# Refining a minibinder against shikimate kinase

The surface this binder covers runs from a lysine- and glycine-containing loop near the target's N-terminus, along the helix that follows it, to a neighbouring patch of aspartates. Its hydrophobic side chains are ringed by charges, and a segment near the C-terminus forms one edge. The target is a shikimate kinase from Spirochaetia, and the binder is an 80-residue helical miniprotein. Nothing here is measured: the structures are predicted, and every statement about binding is inferred from them.

Target sequence: MKDHLFFCGIKHSGKSTLGAFYARANNLAWVDLDDLILKAIAPWTSVRAYYKQEGQMAFQAQEVAALETYLCSHHERTVISLGGGASDNEALLSLAKSRGRLIYLMVEEGVLFRRIISGGIPPFLDESDPKASFHALYARRHAIYGNICDVLVQLPNYPDIRDTASFLVETLKSEV

Starting binder sequence: SLDEFEEELYEVLNRGYDDDDASAARQREYVQLFDEADSAESVKEVWREARREFPNSNFLAANALLALQEQREKEAERSQ

In silico complex, binder last:
């Protein structure tokens, strides 16, 4: 069954929130892949903590396994919001494309940078030059998602998320 | 009022598209409480607790909003 919708995008693109809104607007199931992983790795309370302790390879194996398990036991069309590190997991992206459409929610770099630093410079950015650090991350992930996605949606930066969600619903209708 | 509660949720959502997955297990407990809520006021009370712990969680605000809308629809139907 190649019916599912997989939402991906760089951190703070809104892929989880907009995934939930899109699913409700279209009467589809919605899941967040990190939530599925967290259930599988109990008693861990954080996917970030698991990643830090067990490493990237273990986490990427969990991403694939959790998605496979969900798809084997759930047959209804689902919107699946992928985690922020999905660009680095080729097996996960290949699985997603084999089971549905990979939708890249693209947000302009400057807009994302301002969202990310609004609460202070996060630890994954180089404090000495956070803008250059983010540019390198953005450029790499944007290139990966842009190359592999089935649909690229350039999201506007509307002040009200209701308008962004409406834009997304309309844009995906026109892709059929 | 419930209208003010709904607008508060949109204000959280409009601050940014925060997809932070830190403390996902604790956030899932709140999502379950939103799903189990049996009235719009119950959703508001769950949000009041969740907001203290996760004041900037768009994930929780989105789940609260969906639960609120569902309960308000049910309550409107019962008022007929």

At the start, the binder's first helix lies against target Thr17, Phe21 and Asp160 to Arg162. The acidic loop after it reaches target His12 and Lys15, the second helix meets Asp35 and Thr45, and the fourth crosses Phe21, Arg24 and Trp30. Each candidate is built from, and compared with, the best design so far, called the reference.

## 1. Ala22 to Gly, Ala24 to Gly, Ala25 to Val

With Ala22 and Ala24 changed to Gly and Ala25 to Val, the candidate is a predicted binder about equal to the reference. Loop position 22 has no lasting contact either way, and position 24 still only grazes target Leu38 and Thr45. In the second helix, Val25 keeps the backbone hydrogen bond and packing with Thr45 and also reaches Leu38. Binder Tyr17 gains a backbone hydrogen bond to target His12. These additions bring no clear benefit, so the starting design remains the reference.

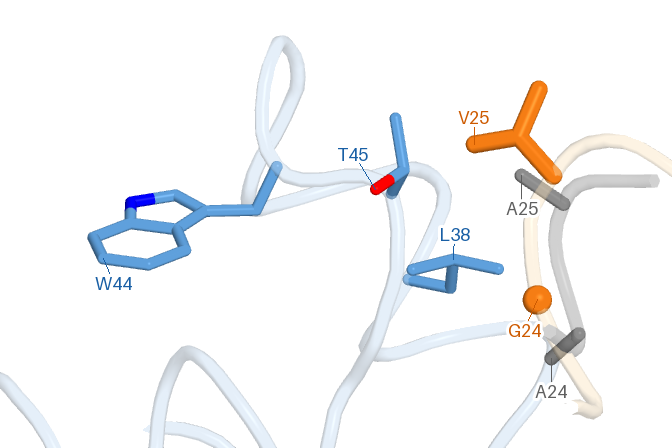
Ala25 to Val and Ala24 to Gly beside target Leu38, Trp44 and Thr45, with old side chains gray, new ones orange and target residues blue. The close-ups each come from a single predicted structure, whose polar contacts are dashed; a bond that most other predictions lack is treated as absent in the text.

## 2. Asp19 to Trp, Leu65 to Tyr, Leu66 to Gln

Changing Asp19 to Trp, Leu65 to Tyr and Leu66 to Gln gives a much poorer predicted binder. In the reference, loop residue Asp19 forms a salt bridge with target Lys15, while both fourth-helix leucines rest on Phe21 and Leu66 also meets Arg24. The candidate cannot be placed reliably, so its contacts are unknown. Losing a charge pair and adding polar groups over an aromatic ring could each be costly.

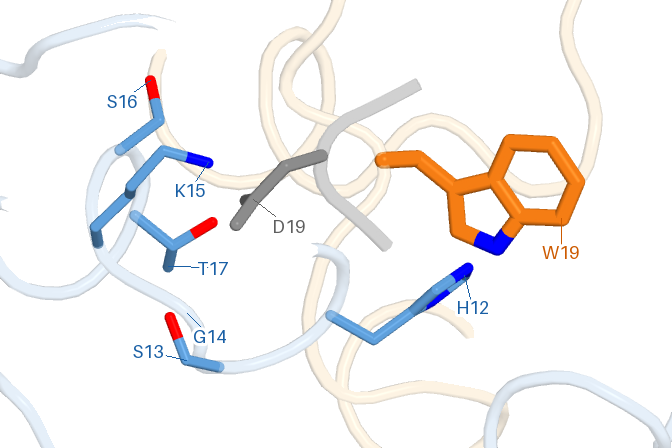
Asp19 to Trp, overlaid on the reference pose, with target His12 through Thr17.

## 3. Asp18 to Thr, Ala25 to Asn, Arg28 to Gly

A poorer predicted binder results from Asp18 to Thr, Ala25 to Asn and Arg28 to Gly. In the reference, Asp18 lies against target His12, Ala25 meets Thr45, and Arg28 pairs with Asp35, though close to the like-charged Lys39. Glycine cannot make that salt bridge and tends to loosen a helix. That is a plausible cause, but the candidate's placement is uncertain and the substitutions cannot be separated.

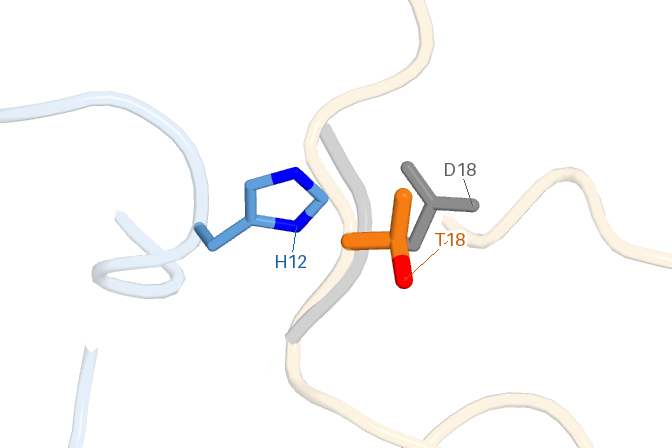
Asp18 to Thr next to target His12.

## 4. Leu13 to Phe

Replacing Leu13 with Phe makes a far poorer predicted binder. From the first helix, the leucine nestles against target Thr17 and Phe21, whereas the candidate has no dependable docking position. Phenylalanine is also hydrophobic, but larger and flatter, which suggests that this site cares about shape as well as greasiness.

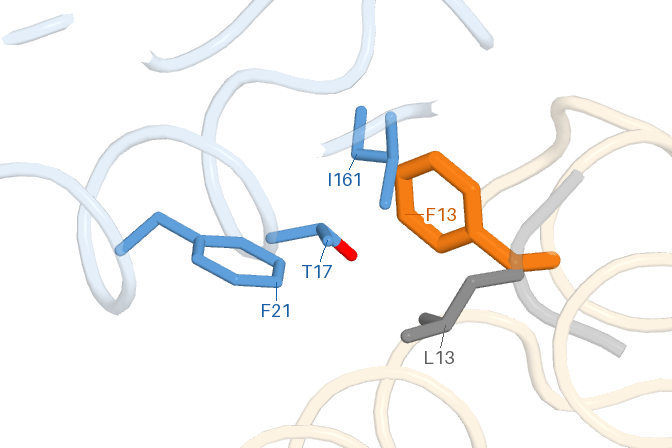
Leu13 to Phe among target Thr17, Phe21 and Ile161.

## 5. Glu7 to Arg, Asn14 to Asp, Gln69 to Glu

The candidate carrying Glu7 to Arg, Asn14 to Asp and Gln69 to Glu is a much poorer predicted binder. In the reference's first helix, Glu7 pairs with target Arg162, and Asn14 sits against Asp160 while hydrogen bonding to the Ile161 backbone. Gln69, in the fourth helix, only brushes Arg24. No trustworthy arrangement emerges, perhaps because like charges would now face both Arg162 and Asp160.

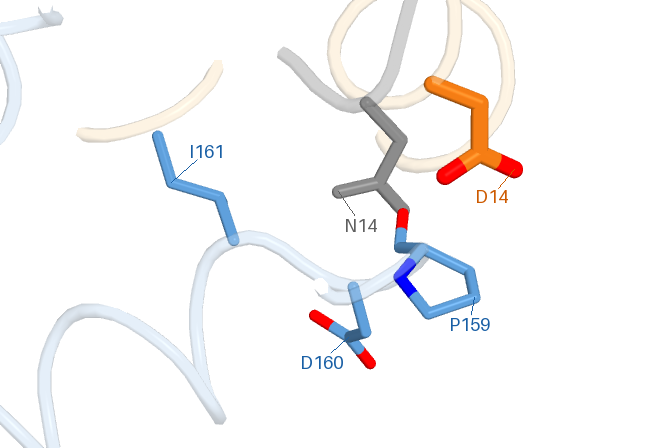
Asn14 to Asp beside target Pro159, Asp160 and Ile161.

## 6. Glu7 to Ser

On its own, Glu7 to Ser yields a poorer predicted binder. Serine is too short and lacks the charge to reproduce the salt bridge with target Arg162, and the complex is no longer modelled with confidence. Since no repelling charge is introduced, the result suggests that the pairing itself is valuable.

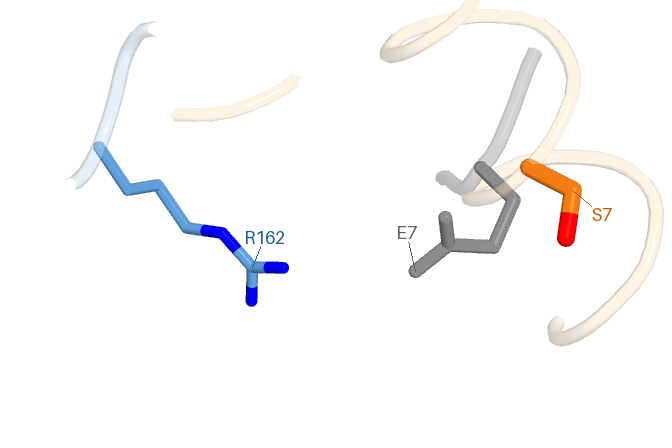
Glu7 to Ser facing target Arg162.

## 7. Glu7 to Tyr

Putting Tyr in place of Glu7 produces a far poorer predicted binder. An aromatic ring can stack against an arginine, but there is no convincing placement here to show such a contact with target Arg162. Arg, Ser and Tyr all remove the negative charge at position 7, the simplest explanation for their shared direction. The reference keeps its glutamate.

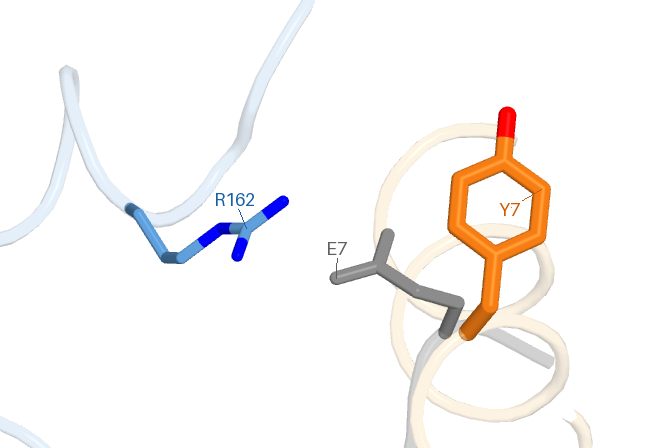
Tyr in place of Glu7, superimposed on the reference pose, near target Arg162.

## 8. Tyr10 to Arg, Leu65 to Phe, Glu73 to Gln

Together, Tyr10 to Arg, Leu65 to Phe and Glu73 to Gln make a much poorer predicted binder. Tyr10, in the first helix, normally rests on target Arg162, so arginine would bring positive charges together. In the fourth helix, Phe65 adds bulk where leucine meets Phe21, and Gln73 gives up the salt bridge to Arg24. With the binder's position unresolved, any of these could be responsible.

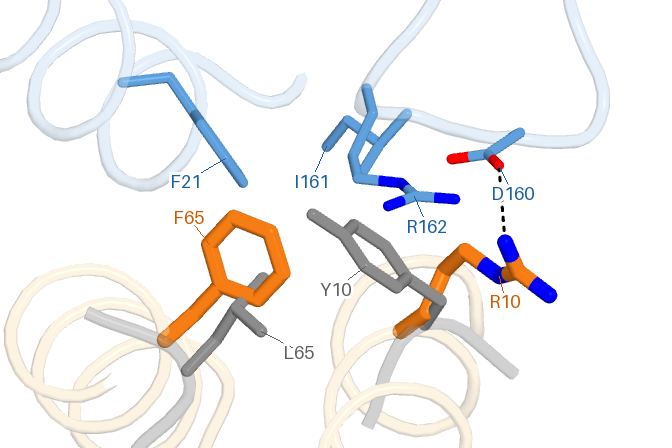
Tyr10 to Arg and Leu65 to Phe with target Phe21, Asp160, Ile161 and Arg162.

## 9. Leu13 to Ala

Trimming Leu13 to Ala leaves a far poorer predicted binder. The model again finds no reliable fit, and a methyl group probably cannot span the space between target Thr17 and Phe21. Alongside the phenylalanine result, this points to a site that suits leucine's intermediate size.

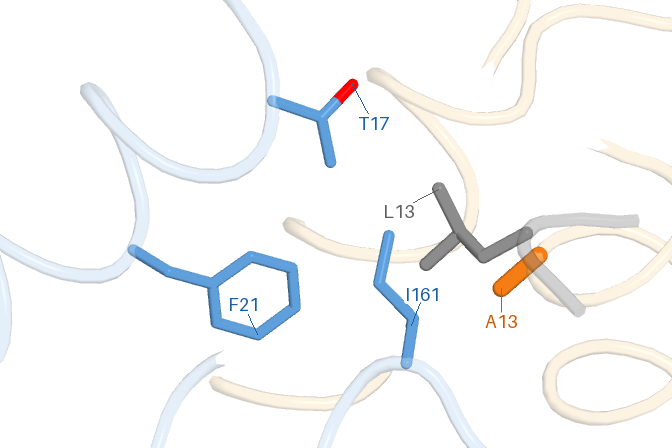
Leu13 to Ala among target Thr17, Phe21 and Ile161.

## 10. Asn14 to His

Asn14 to His gives a much poorer predicted binder. Asparagine's compact amide fits beside target Asp160 and hydrogen bonds to the backbone of Ile161. Backbone groups have little freedom to adjust, so histidine may be unable to offer the same geometry, although the prediction is too uncertain to show this. The starting design is still the reference.

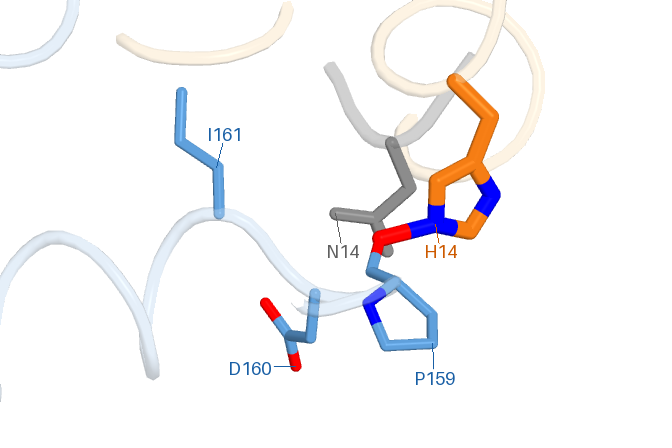
Asn14 to His beside target Pro159, Asp160 and Ile161.

## 11. Phe59 to Lys, Gln69 to Ala

With Phe59 changed to Lys and Gln69 to Ala, the candidate is a better predicted binder. Both positions are in the fourth helix. Phe59 lies against target Trp30, whereas Lys59 forms a salt bridge with Asp35, putting a positive charge by the acidic patch. Ala69, like the glutamine, only skims Arg24. The charge pair is the visible gain, but alanine also favors helices, and neither substitution is tested alone. Both are carried into the new reference.

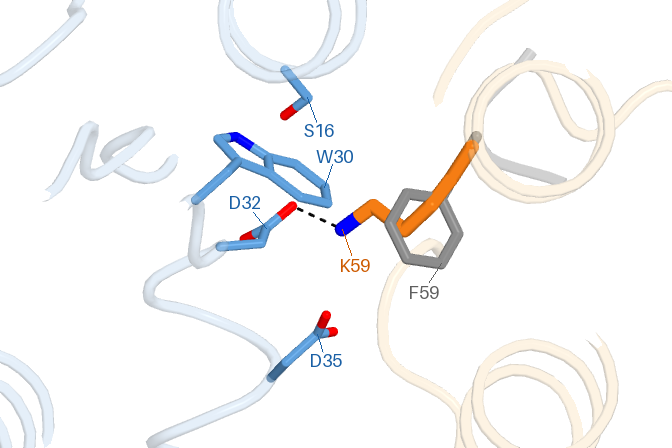
Phe59 to Lys with target Ser16, Trp30, Asp32 and Asp35.

## 12. Ala69 to Asp

Changing Ala69 to Asp makes a poorer predicted binder. Although target Arg24 is nearby, the aspartate remains at the fringe of contact and forms no salt bridge. Elsewhere, binder Asp21 gains a hydrogen bond to the target Arg48 backbone, and Leu13 loses its packing against Thr17. That loss, or aspartate's weak helix preference, may explain the result. Ala69 stays.

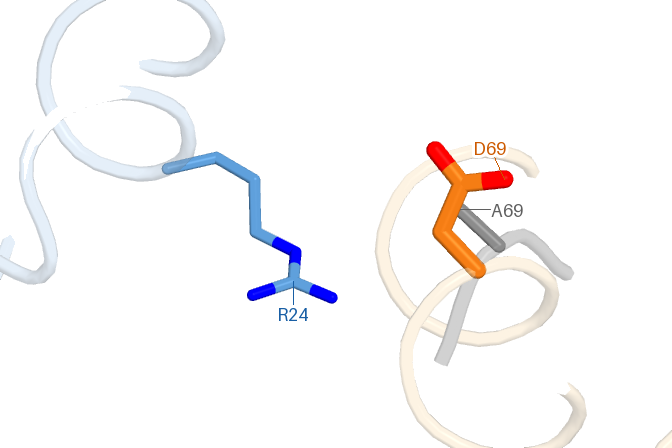
Ala69 to Asp near target Arg24.

## 13. Ala62 to Val

A far better predicted binder comes from the single substitution Ala62 to Val. On the fourth helix, alanine hardly reaches target Thr17 and Phe21, while valine settles against Thr17. Its extra methyl groups probably fill unused space beside the threonine that Leu13 also contacts at the start.

Binder Leu66 loses its packing on Phe21, and Asp21 gains the hydrogen bond to the Arg48 backbone. That bond also appears in candidate 12, so it is unlikely to account for the gain by itself. Val62 joins Lys59 and Ala69 in the reference.

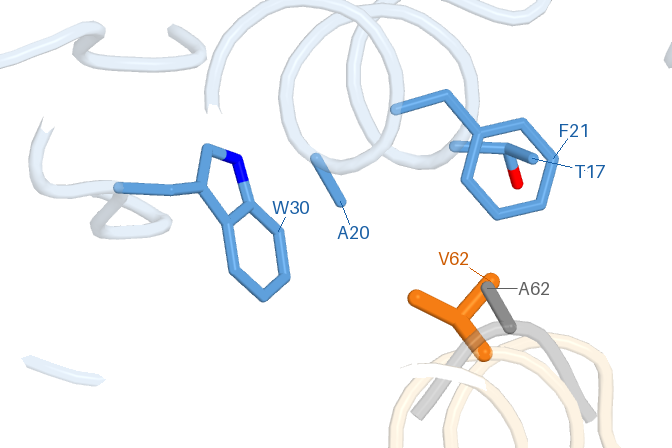
Ala62 to Val with target Thr17, Ala20, Phe21 and Trp30.

## 14. Tyr10 to Lys, Asp21 to Asn, Lys59 to Asn

Tyr10 to Lys, Asp21 to Asn and Lys59 to Asn combine to give a much poorer predicted binder. In the reference, Tyr10 now covers target Phe21, Ile161 and Arg162. Loop residue Asp21 hydrogen bonds with Ser46 and the backbones of Val47 and Arg48, and Lys59 pairs with Asp35. The candidate has no credible placement. As in candidate 8, a positive charge replaces the ring beside Arg162, but the charges removed at positions 21 and 59 may matter too.

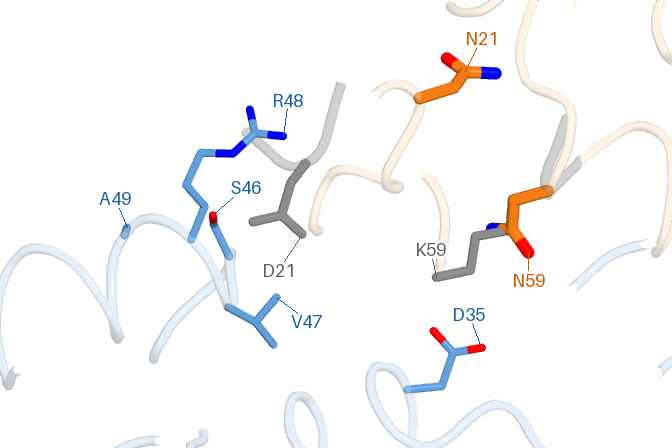
Asp21 to Asn and Lys59 to Asn, laid over the reference pose, with target Asp35 and Ser46 through Ala49.

## 15. Tyr10 to Phe

Tyr10 to Phe leaves the candidate neither a better nor a poorer predicted binder. The ring still covers target Phe21, Ile161 and Arg162, so the hydroxyl appears dispensable. The binder shifts, and its Tyr17 gains packing against target Gly14 and Arg115 and a hydrogen bond to the Tyr158 backbone. Meanwhile, binder Asp21 loses a hydrogen bond to Ser46 and its contacts with Arg48. The reference retains Tyr10.

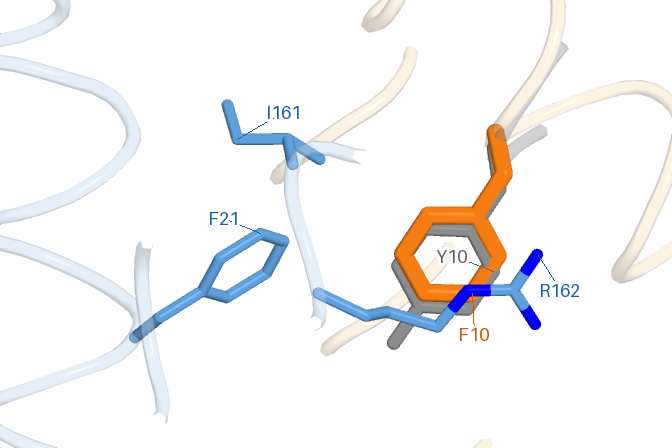
Tyr10 to Phe against target Phe21, Ile161 and Arg162.

## 16. Ala24 to Gly, Ser42 to Glu, Glu70 to Asp

The combination of Ala24 to Gly, Ser42 to Glu and Glu70 to Asp is a better predicted binder. Gly24 lightly touches target Ser46 as well as Leu38 and Thr45, and position 42, in the third helix, has no steady contact before or after. In the fourth helix, Glu70 only grazes target Arg24, but the shorter Asp70 forms a salt bridge with it.

Binder Tyr17 and Asp21 trade contacts just as in candidate 15, where the trade brings no net gain. The salt bridge is therefore an appealing explanation, though no variant isolates it. All three substitutions are kept.

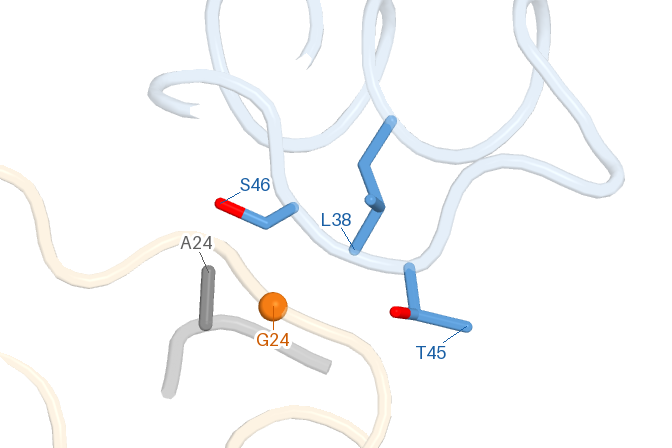
Ala24 to Gly beside target Leu38, Thr45 and Ser46.

## What the predictions favor on this target

Candidate 16 is the best design overall, a far better predicted binder than the start, with a confidently modelled interface. It carries Gly24, Glu42, Lys59, Val62, Ala69 and Asp70.

Final binder sequence: SLDEFEEELYEVLNRGYDDDDASGARQREYVQLFDEADSAEEVKEVWREARREFPNSNKLAVNALLALADQREKEAERSQ

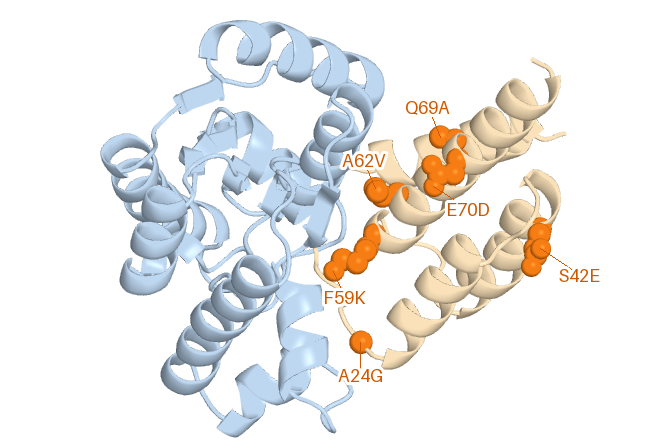
The whole final complex, with the target pale blue, the binder pale orange and side chains that differ from the start as orange spheres.

At the centre, the predictions favor closely fitted hydrophobic side chains. Binder Leu13 meets target Thr17, Phe21 and Ile161, and Val62, the clearest individual gain, meets Thr17 and Trp30. Position 10 accepts either Tyr or Phe. Leu65 on target Phe21 and Leu66 on Arg24 and Trp30 complete this patch, though neither is varied alone.

Around it, they favor complementary charges: binder Glu7 for target Arg162, Asp19 for Lys15, Asp70 and Glu73 for Arg24, Arg28 for Asp35, and Lys59 for Asp32 and Asp35. Only Glu7 is tested by single substitutions. Binder Asn14 supplies a small amide for the Ile161 backbone, and the untested Tyr17 lies against target Gly14, Arg115, Ile161 and Thr164.

The changes to avoid are Phe or Ala at binder position 13, His at 14, Asp at 69 and loss of the acid at 7. Positive charge at position 10, beside target Arg162, also looks unfavorable, although that evidence comes only from combined substitutions.